# Replacements in an antibody Fv against a DUF4258 domain-containing protein

The target, a DUF4258 domain-containing protein from Ignavibacteria: MSNFILSEHAKKVITERKIDVKWIDQACRKPDHVDNDKKSINLEHRLKIITDYDNRVLRVVCNVESDPITIVTAFFDRRMKGELK

The starting Fv, with heavy (HC) and light (LC) chains each numbered sequentially: VH: QVQLQESGPGLVKPSETLSLTCTVSGGSISNYAWSWIRQPPGKGLEWIGYIEYPDETYYNPSLKSRVTISVDTAKNQFSLNLNSVTAADTAVYYCARNYEYYGDSSSLYDHLDVWGQGTPVTVSS VL: DIVMTQSPLSLPVTPGEPASMSCRSSQSLQDIFGTSALDWYLQKPGQSPQLLIYLASNRFSGVSDRFSGSGSGTNFTLKISRVEAEDVGVYYCMQAHNGRFTFGPGTKVDIK

Computed backbone of the complex, before any changes:
Amino acid sequence: MSNFILSEHAKKVITERKIDVKWIDQACRKPDHVDNDKKSINLEHRLKIITDYDNRVLRVVCNVESDPITIVTAFFDRRMKGELK
Amino acid sequence: QVQLQESGPGLVKPSETLSLTCTVSGGSISNYAWSWIRQPPGKGLEWIGYIEYPDETYYNPSLKSRVTISVDTAKNQFSLNLNSVTAADTAVYYCARNYEYYGDSSSLYDHLDVWGQGTPVTVSS
Amino acid sequence: DIVMTQSPLSLPVTPGEPASMSCRSSQSLQDIFGTSALDWYLQKPGQSPQLLIYLASNRFSGVSDRFSGSGSGTNFTLKISRVEAEDVGVYYCMQAHNGRFTFGPGTKVDIK
């Protein structure tokens, strides 16, 4: 069960970057790593290794002040590949 | 240290398929995205498309119906096929590496940090 | 689609003097975090393009501090504080905002 809202920016970048929403859901529910955003207290970065896509690392930026959480943006972070495990 | 080199025929007949290969040395193809760009004689640069390793492709909408970009991991190469060429496809063709830089920690964009030398292709009868 | 324009298309320069050129996009290149996805590339005569400035204002590794980029949103400027003969070439801006790349038409810089 997904429990998140996509912001308008997130909808745009998910389409542009061809990110499957199932991967967003995985990162939100069972992240492999969580960072706090350096500038905004209400944002978390939830990182998930996507085994179905060459073990690339999906970084999902979430506003956790809201319930359900709001997905602000998402992207595959090439620098993190192989770094979480 | 990473170097890119285009190869392929310099002359292609109209209506045929233009096929080019970019060989990557000094680095692995498996960690980046890889672009093709072209430049018609005396004109500006036109981005053709890129492939996000291993197989996700993104194409210039004006060329999308004719373009295929692919990777050969074993040869450390990526390739461009452009179908049904005309004289308008005469250009120097470049390959380039997409490398990401962060703006903010939440902003990530690709930049073309390494370019091949370019290979001229003429479409002529 | 995002349309990129540059002015001037031809820029005659005098060595030792400053030079400035502009790039404009049909839509804002700024994301919700304030980052503008705009690069500058230089193509010297007979050479491949090379990255100079990324994300509007960041100099790429090895690029002289004579080059500076500025601007945000839809309007961007590249400045050369003191032009040298080796700066001759065509300067292209490129947007990367929408998951695609679009180059401007270029500003050709030549010695007067």

All structures and binding effects below were predicted computationally, and none was measured.

## HC Y32→D and LC G99→N

This candidate ranked higher than the starting Fv and became the template. HC 32, in CDR-H1, only grazed target R78 before and after, while LC 99, in CDR-L3, went from brushing target E16 to brushing R17 too. An acid near arginine may have helped, but such faint contacts did not explain the gain.

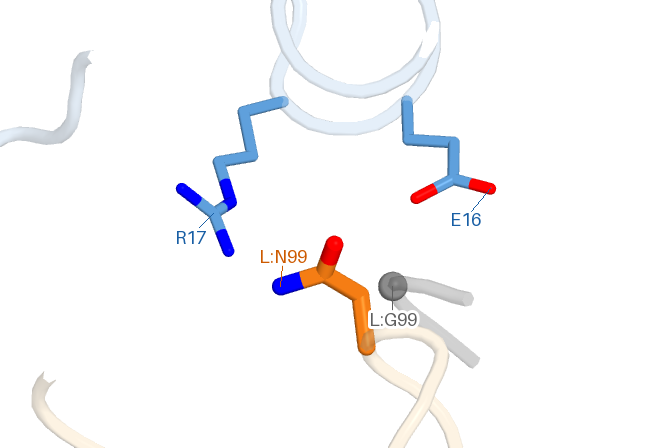
LC G99→N beside target E16 and R17, with the old side chain gray, the new one orange and target residues blue. These views use one predicted model apiece and draw its polar contacts as dashes; only those that persist from model to model count as bonds in the text.

## HC E56→L and HC L108→Y

Together these were predicted to boost binding, and both entered the template. In CDR-H2, leucine kept glutamate's contact with target K18 but gave up a salt bridge to target R56. In CDR-H3, tyrosine still lay against target F75 and traded contact with D77 for a hydrogen bond to R78. A polar aromatic plausibly suited this mixed surface, though neither replacement was tested alone.

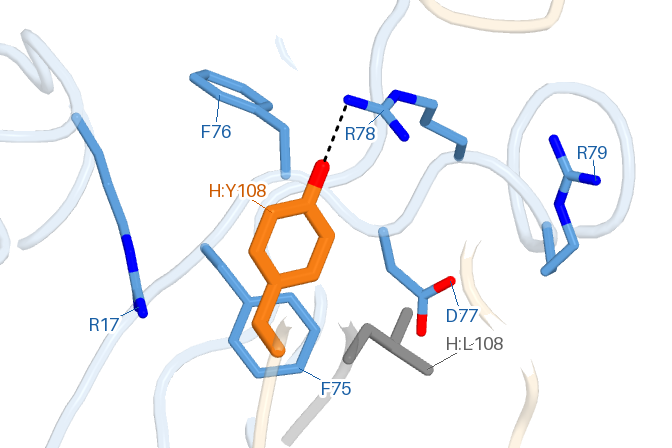
HC L108→Y with target R17 and F75 through R79.

## HC N31→D

The ranking was essentially unchanged, so the template stayed. This CDR-H1 asparagine had skimmed target R56, R78 and K81, and aspartate skimmed only R78. The added charge formed no salt bridge.

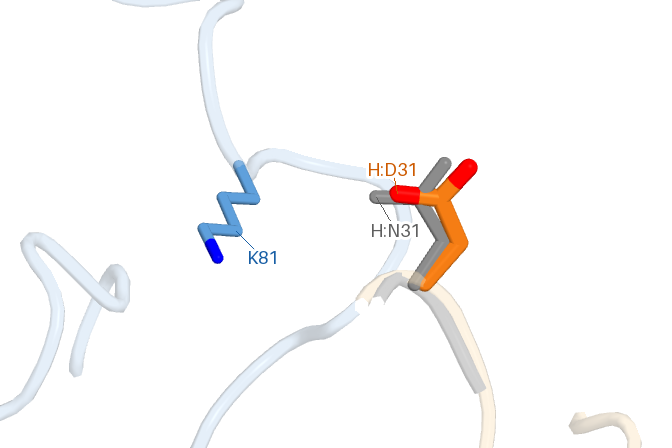
HC N31→D near target K81.

## HC E100→G and HC S106→N

This CDR-H3 pair ranked higher and was carried forward. Glycine surrendered salt bridges to target R78 and R79, but also removed a negative charge close to target D77. Asparagine retained serine's hydrogen bonds to target D37 and H45 and reached V61. Less repulsion, a freer loop or closer packing could each have outweighed the lost bridges.

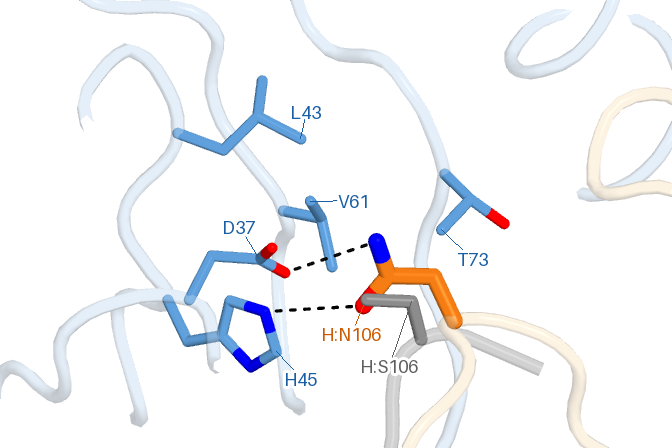
HC S106→N among target D37, L43, H45, V61 and T73.

## HC Y101→F and HC D110→E

The pair was predicted to diminish binding and was dropped. Neither aromatic at HC 101 touched the target consistently, and the longer acid at HC 110 kept the salt bridge to target R78 while adding packing. The cost may have been indirect, since other contacts disappeared, including HC D104's bridge to target K38.

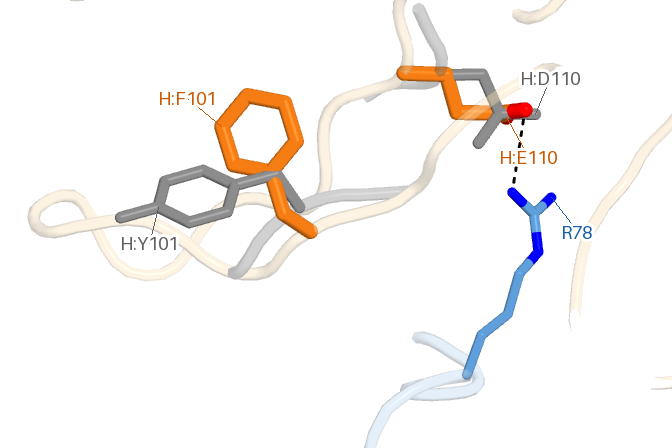
HC D110→E and HC Y101→F with target R78.

## HC Y58→F

This single CDR-H2 replacement ranked higher and joined the template. Tyrosine had hydrogen-bonded to the backbone of target E16 and rested against K18, whereas phenylalanine settled against R17. Target R17 also gained a hydrogen bond from HC Y50, a salt bridge from HC E52 and packing from HC L56. Removing the hydroxyl apparently let these residues gather around the arginine.

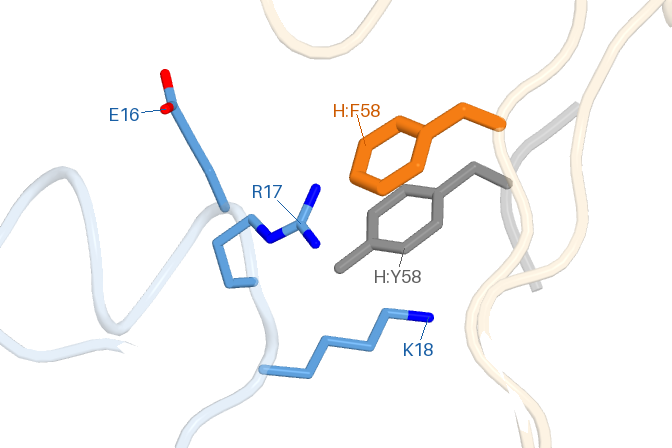
HC Y58→F beside target E16, R17 and K18.

## HC N106→S and LC F33→W

Predicted binding hardly moved, and the template was retained. Serine kept the hydrogen bonds to target D37 and H45 but lost V61. In CDR-L1, the larger ring shifted from target V72 and T73 to L43, V61 and V72, perhaps covering what serine had vacated.

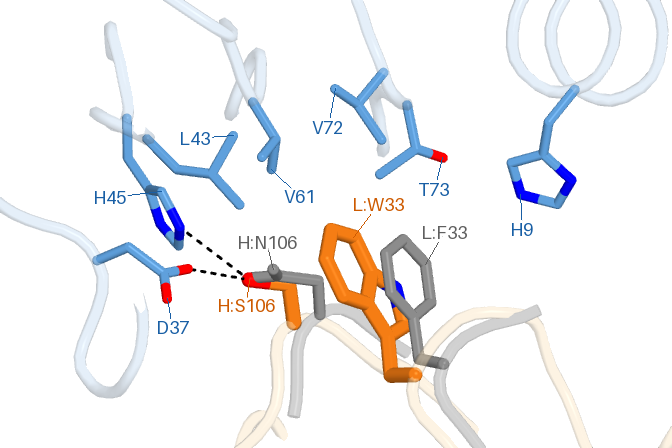
HC N106→S and LC F33→W with target H9, D37, L43, H45, V61, V72 and T73.

## HC N98→D and HC Y108→N

This CDR-H3 candidate ranked far lower and was discarded. HC 98 lost its backbone hydrogen bond to target R78. Tyrosine at HC 108 had covered target F75, D77 and R78 and bonded to the R78 backbone, while asparagine reached only F75. Both replacements thus loosened the hold on R78, a likely cause of the drop.

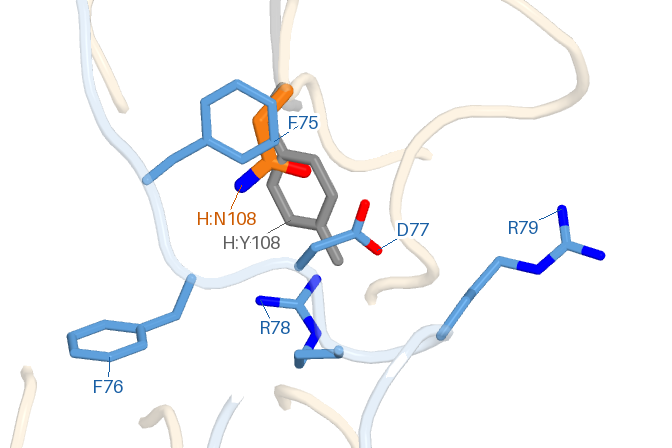
HC Y108→N with target F75 through R79.

## HC E52→D and HC D104→W

These ranked level with the template and were not kept. The shorter CDR-H2 acid still bridged target R56 and R78 but no longer reached R17. Tryptophan in CDR-H3 leaned on target K39, which aspartate had only grazed, so a gain there may have offset the loss.

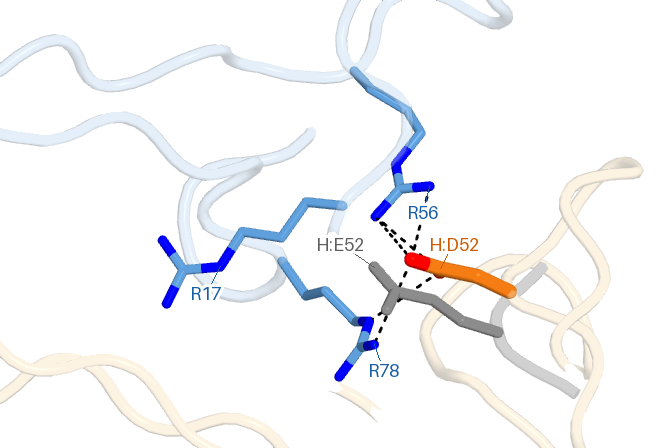
HC E52→D among target R17, R56 and R78.

## HC D32→M and HC Y108→Q

Predicted binding diminished, leaving the template in place. HC D32 by now formed salt bridges with target R78 and R79, and methionine offered only packing against R78. Glutamine touched target F75 and R78 and bonded to the F76 and R78 backbones, but lost tyrosine's contact with D77. The missing charge, the missing ring or both could have been responsible.

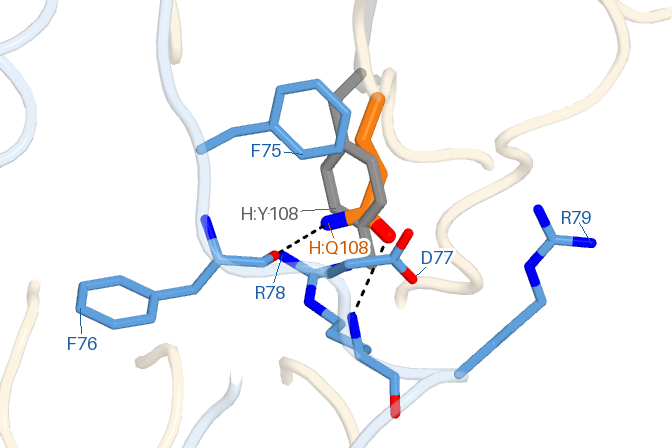
HC Y108→Q with target F75 through R79.

## HC Y50→W

This CDR-H2 replacement left the ranking about the same and was not adopted. Tryptophan lay against target R17 where tyrosine had hydrogen-bonded to it, and HC E52 lost its bridge to that arginine. The broader ring seemed to compensate without adding anything overall.

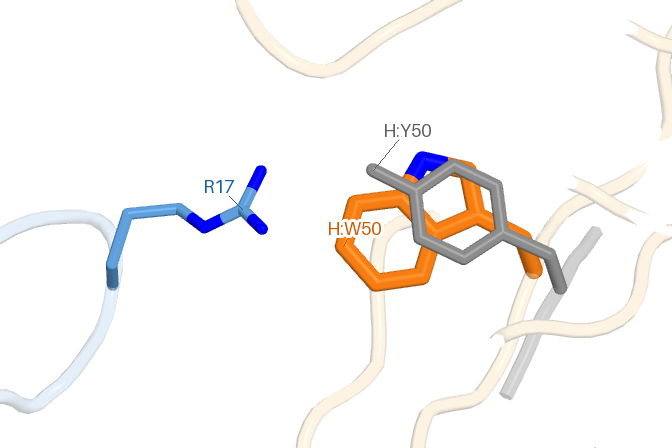
HC Y50→W beside target R17.

## HC N31→Q

No clear change in binding was predicted, so asparagine stayed. Glutamine preserved the hydrogen bond from its own backbone to target R79 and added one to the backbone of R78. As with aspartate earlier, this side chain appeared to matter little.

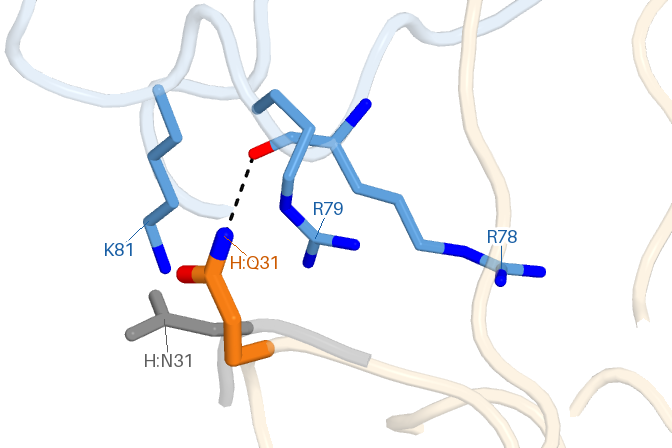
HC N31→Q near target R78, R79 and K81.

## HC P54→L and HC Y102→D

The candidate ranked far lower and was set aside. Proline in CDR-H2 had rested on target Y53, while leucine found no stable partner. Tyrosine in CDR-H3 had nestled against target H45, R59 and F75, hydrogen-bonding to H45. Aspartate exchanged all that for a salt bridge to target R79, which HC D32 stopped bridging. Lost packing at either site probably contributed.

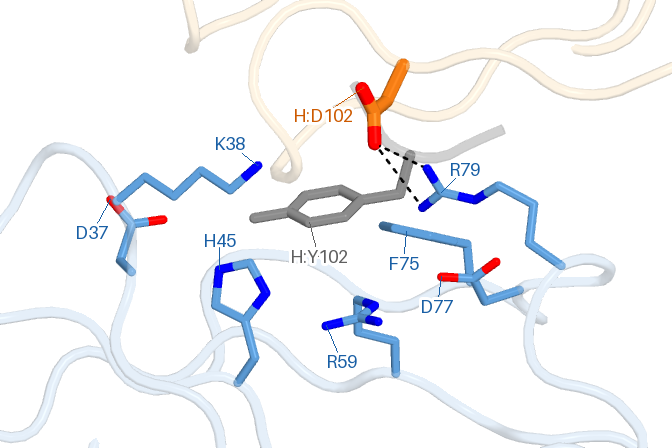
HC Y102→D with target D37, K38, H45, R59, F75, D77 and R79.

## HC N31→D and LC N99→D

These ranked lower, and neither was kept. HC 31 maintained its backbone bond to target R79. LC N99 had hydrogen-bonded to both target E16 and R17, whereas aspartate bridged R17 but put a like charge beside E16. Because HC N31→D alone had been neutral on an earlier template, that repulsion was the likelier cause.

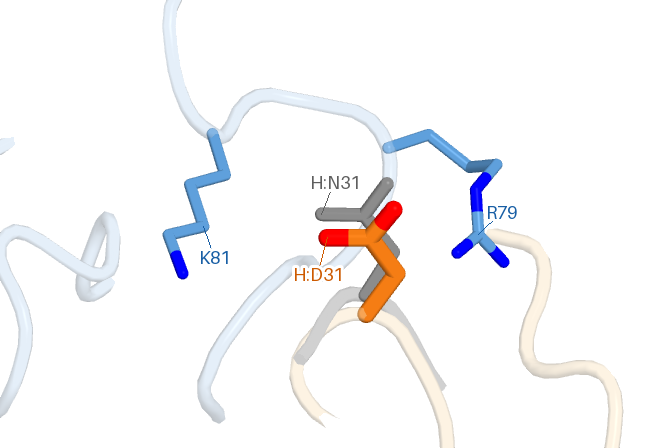
HC N31→D near target R79 and K81.

## HC P54→W and HC G103→D

This combination was predicted to diminish binding sharply and was rejected. Tryptophan contacted target D54 instead of Y53. In CDR-H3, glycine's backbone hydrogen bond to target K38 vanished, and aspartate made no lasting contact. HC Y50 and HC E52 also released target R17, suggesting that the disturbance spread.

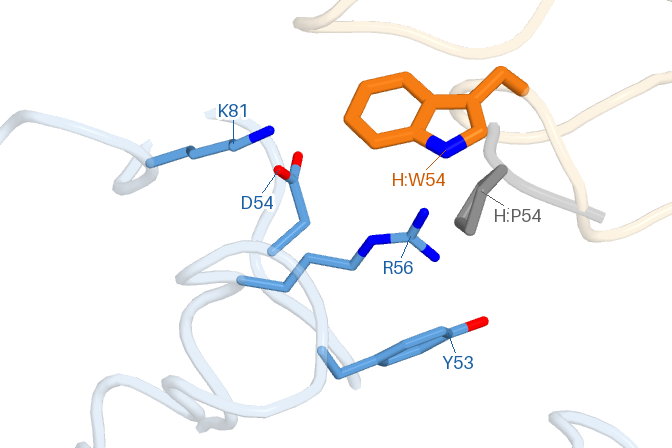
HC P54→W with target Y53, D54, R56 and K81.

## HC S30→M and HC G103→D

The template held, as this pair ranked lower. In CDR-H1, the backbone hydrogen bond of HC 30 switched from target K81 to R56. Aspartate at HC 103 again lost the bond to target K38, and several contacts with R17 faded. Glycine may have allowed a loop shape that aspartate disfavored.

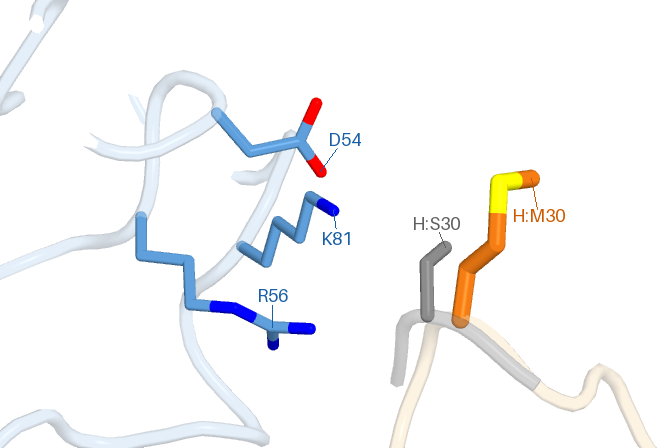
HC S30→M with target D54, R56 and K81.

## HC P54→T and HC G103→N

These also ranked lower and were not retained. Threonine lost proline's contact with target Y53 and merely brushed R56. Uncharged asparagine lost the bond to target K38 just as aspartate had, hinting that backbone shape mattered more than charge at HC 103. Neither position was ever changed alone, so their shares remained uncertain.

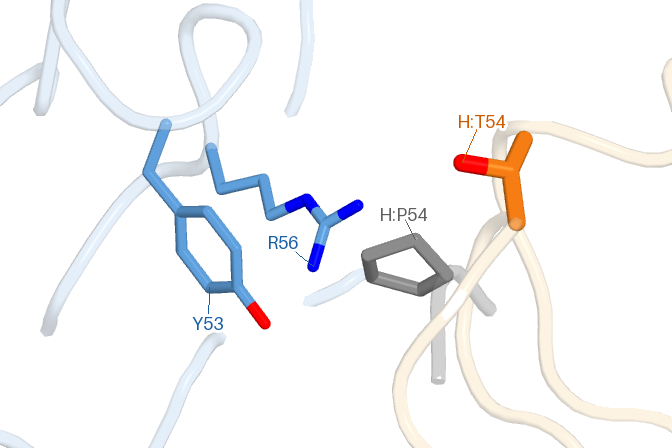
HC P54→T near target Y53 and R56.

## The final template

The best design was the candidate that added HC Y58→F. It also carried HC Y32→D, E56→L, E100→G, S106→N and L108→Y, plus LC G99→N. It ranked far higher than the starting Fv, with a confidently predicted interface.

Its sequence: VH: QVQLQESGPGLVKPSETLSLTCTVSGGSISNDAWSWIRQPPGKGLEWIGYIEYPDLTFYNPSLKSRVTISVDTAKNQFSLNLNSVTAADTAVYYCARNYGYYGDSNSYYDHLDVWGQGTPVTVSS VL: DIVMTQSPLSLPVTPGEPASMSCRSSQSLQDIFGTSALDWYLQKPGQSPQLLIYLASNRFSGVSDRFSGSGSGTNFTLKISRVEAEDVGVYYCMQAHNNRFTFGPGTKVDIK

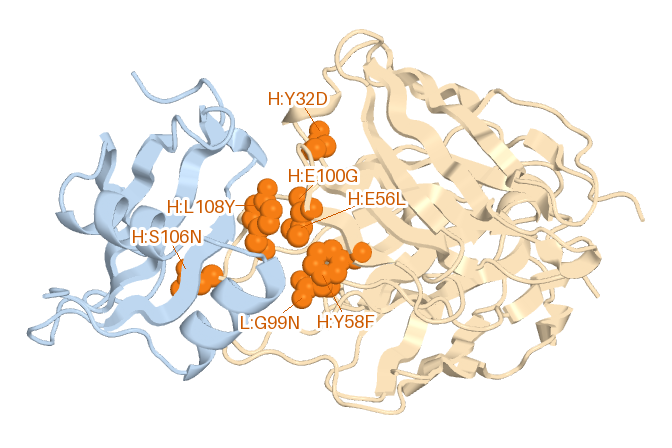
The whole final complex, with the target pale blue, the binder pale orange and side chains that differ from the start as orange spheres.

## What the predictions favored against this target

The predictions favored acids at HC 32, 52 and 110, which together bridged target R17, R56, R78 and R79. Around target R17, they favored nonpolar leucine and phenylalanine at HC 56 and 58, with the hydroxyl-free ring at HC 58 the only gain traced to a single replacement.

Tyrosines at HC 102 and 108 covered the surface around target F75, and LC I32 and F33 contacted target H9, V72 and T73. Neutral hydrogen-bonding side chains suited HC 106, facing target D37 and H45, and LC 99, between target E16 and R17. Proline at HC 54 and glycine at HC 103 looked worth preserving, while HC 31 and 50 tolerated the alternatives tried.

The predictions argued against swapping those CDR-H3 tyrosines for smaller polar residues, and against acids close to target E16 or D77, even when a salt bridge was on offer. Most of these preferences came from paired replacements and so remained inferences.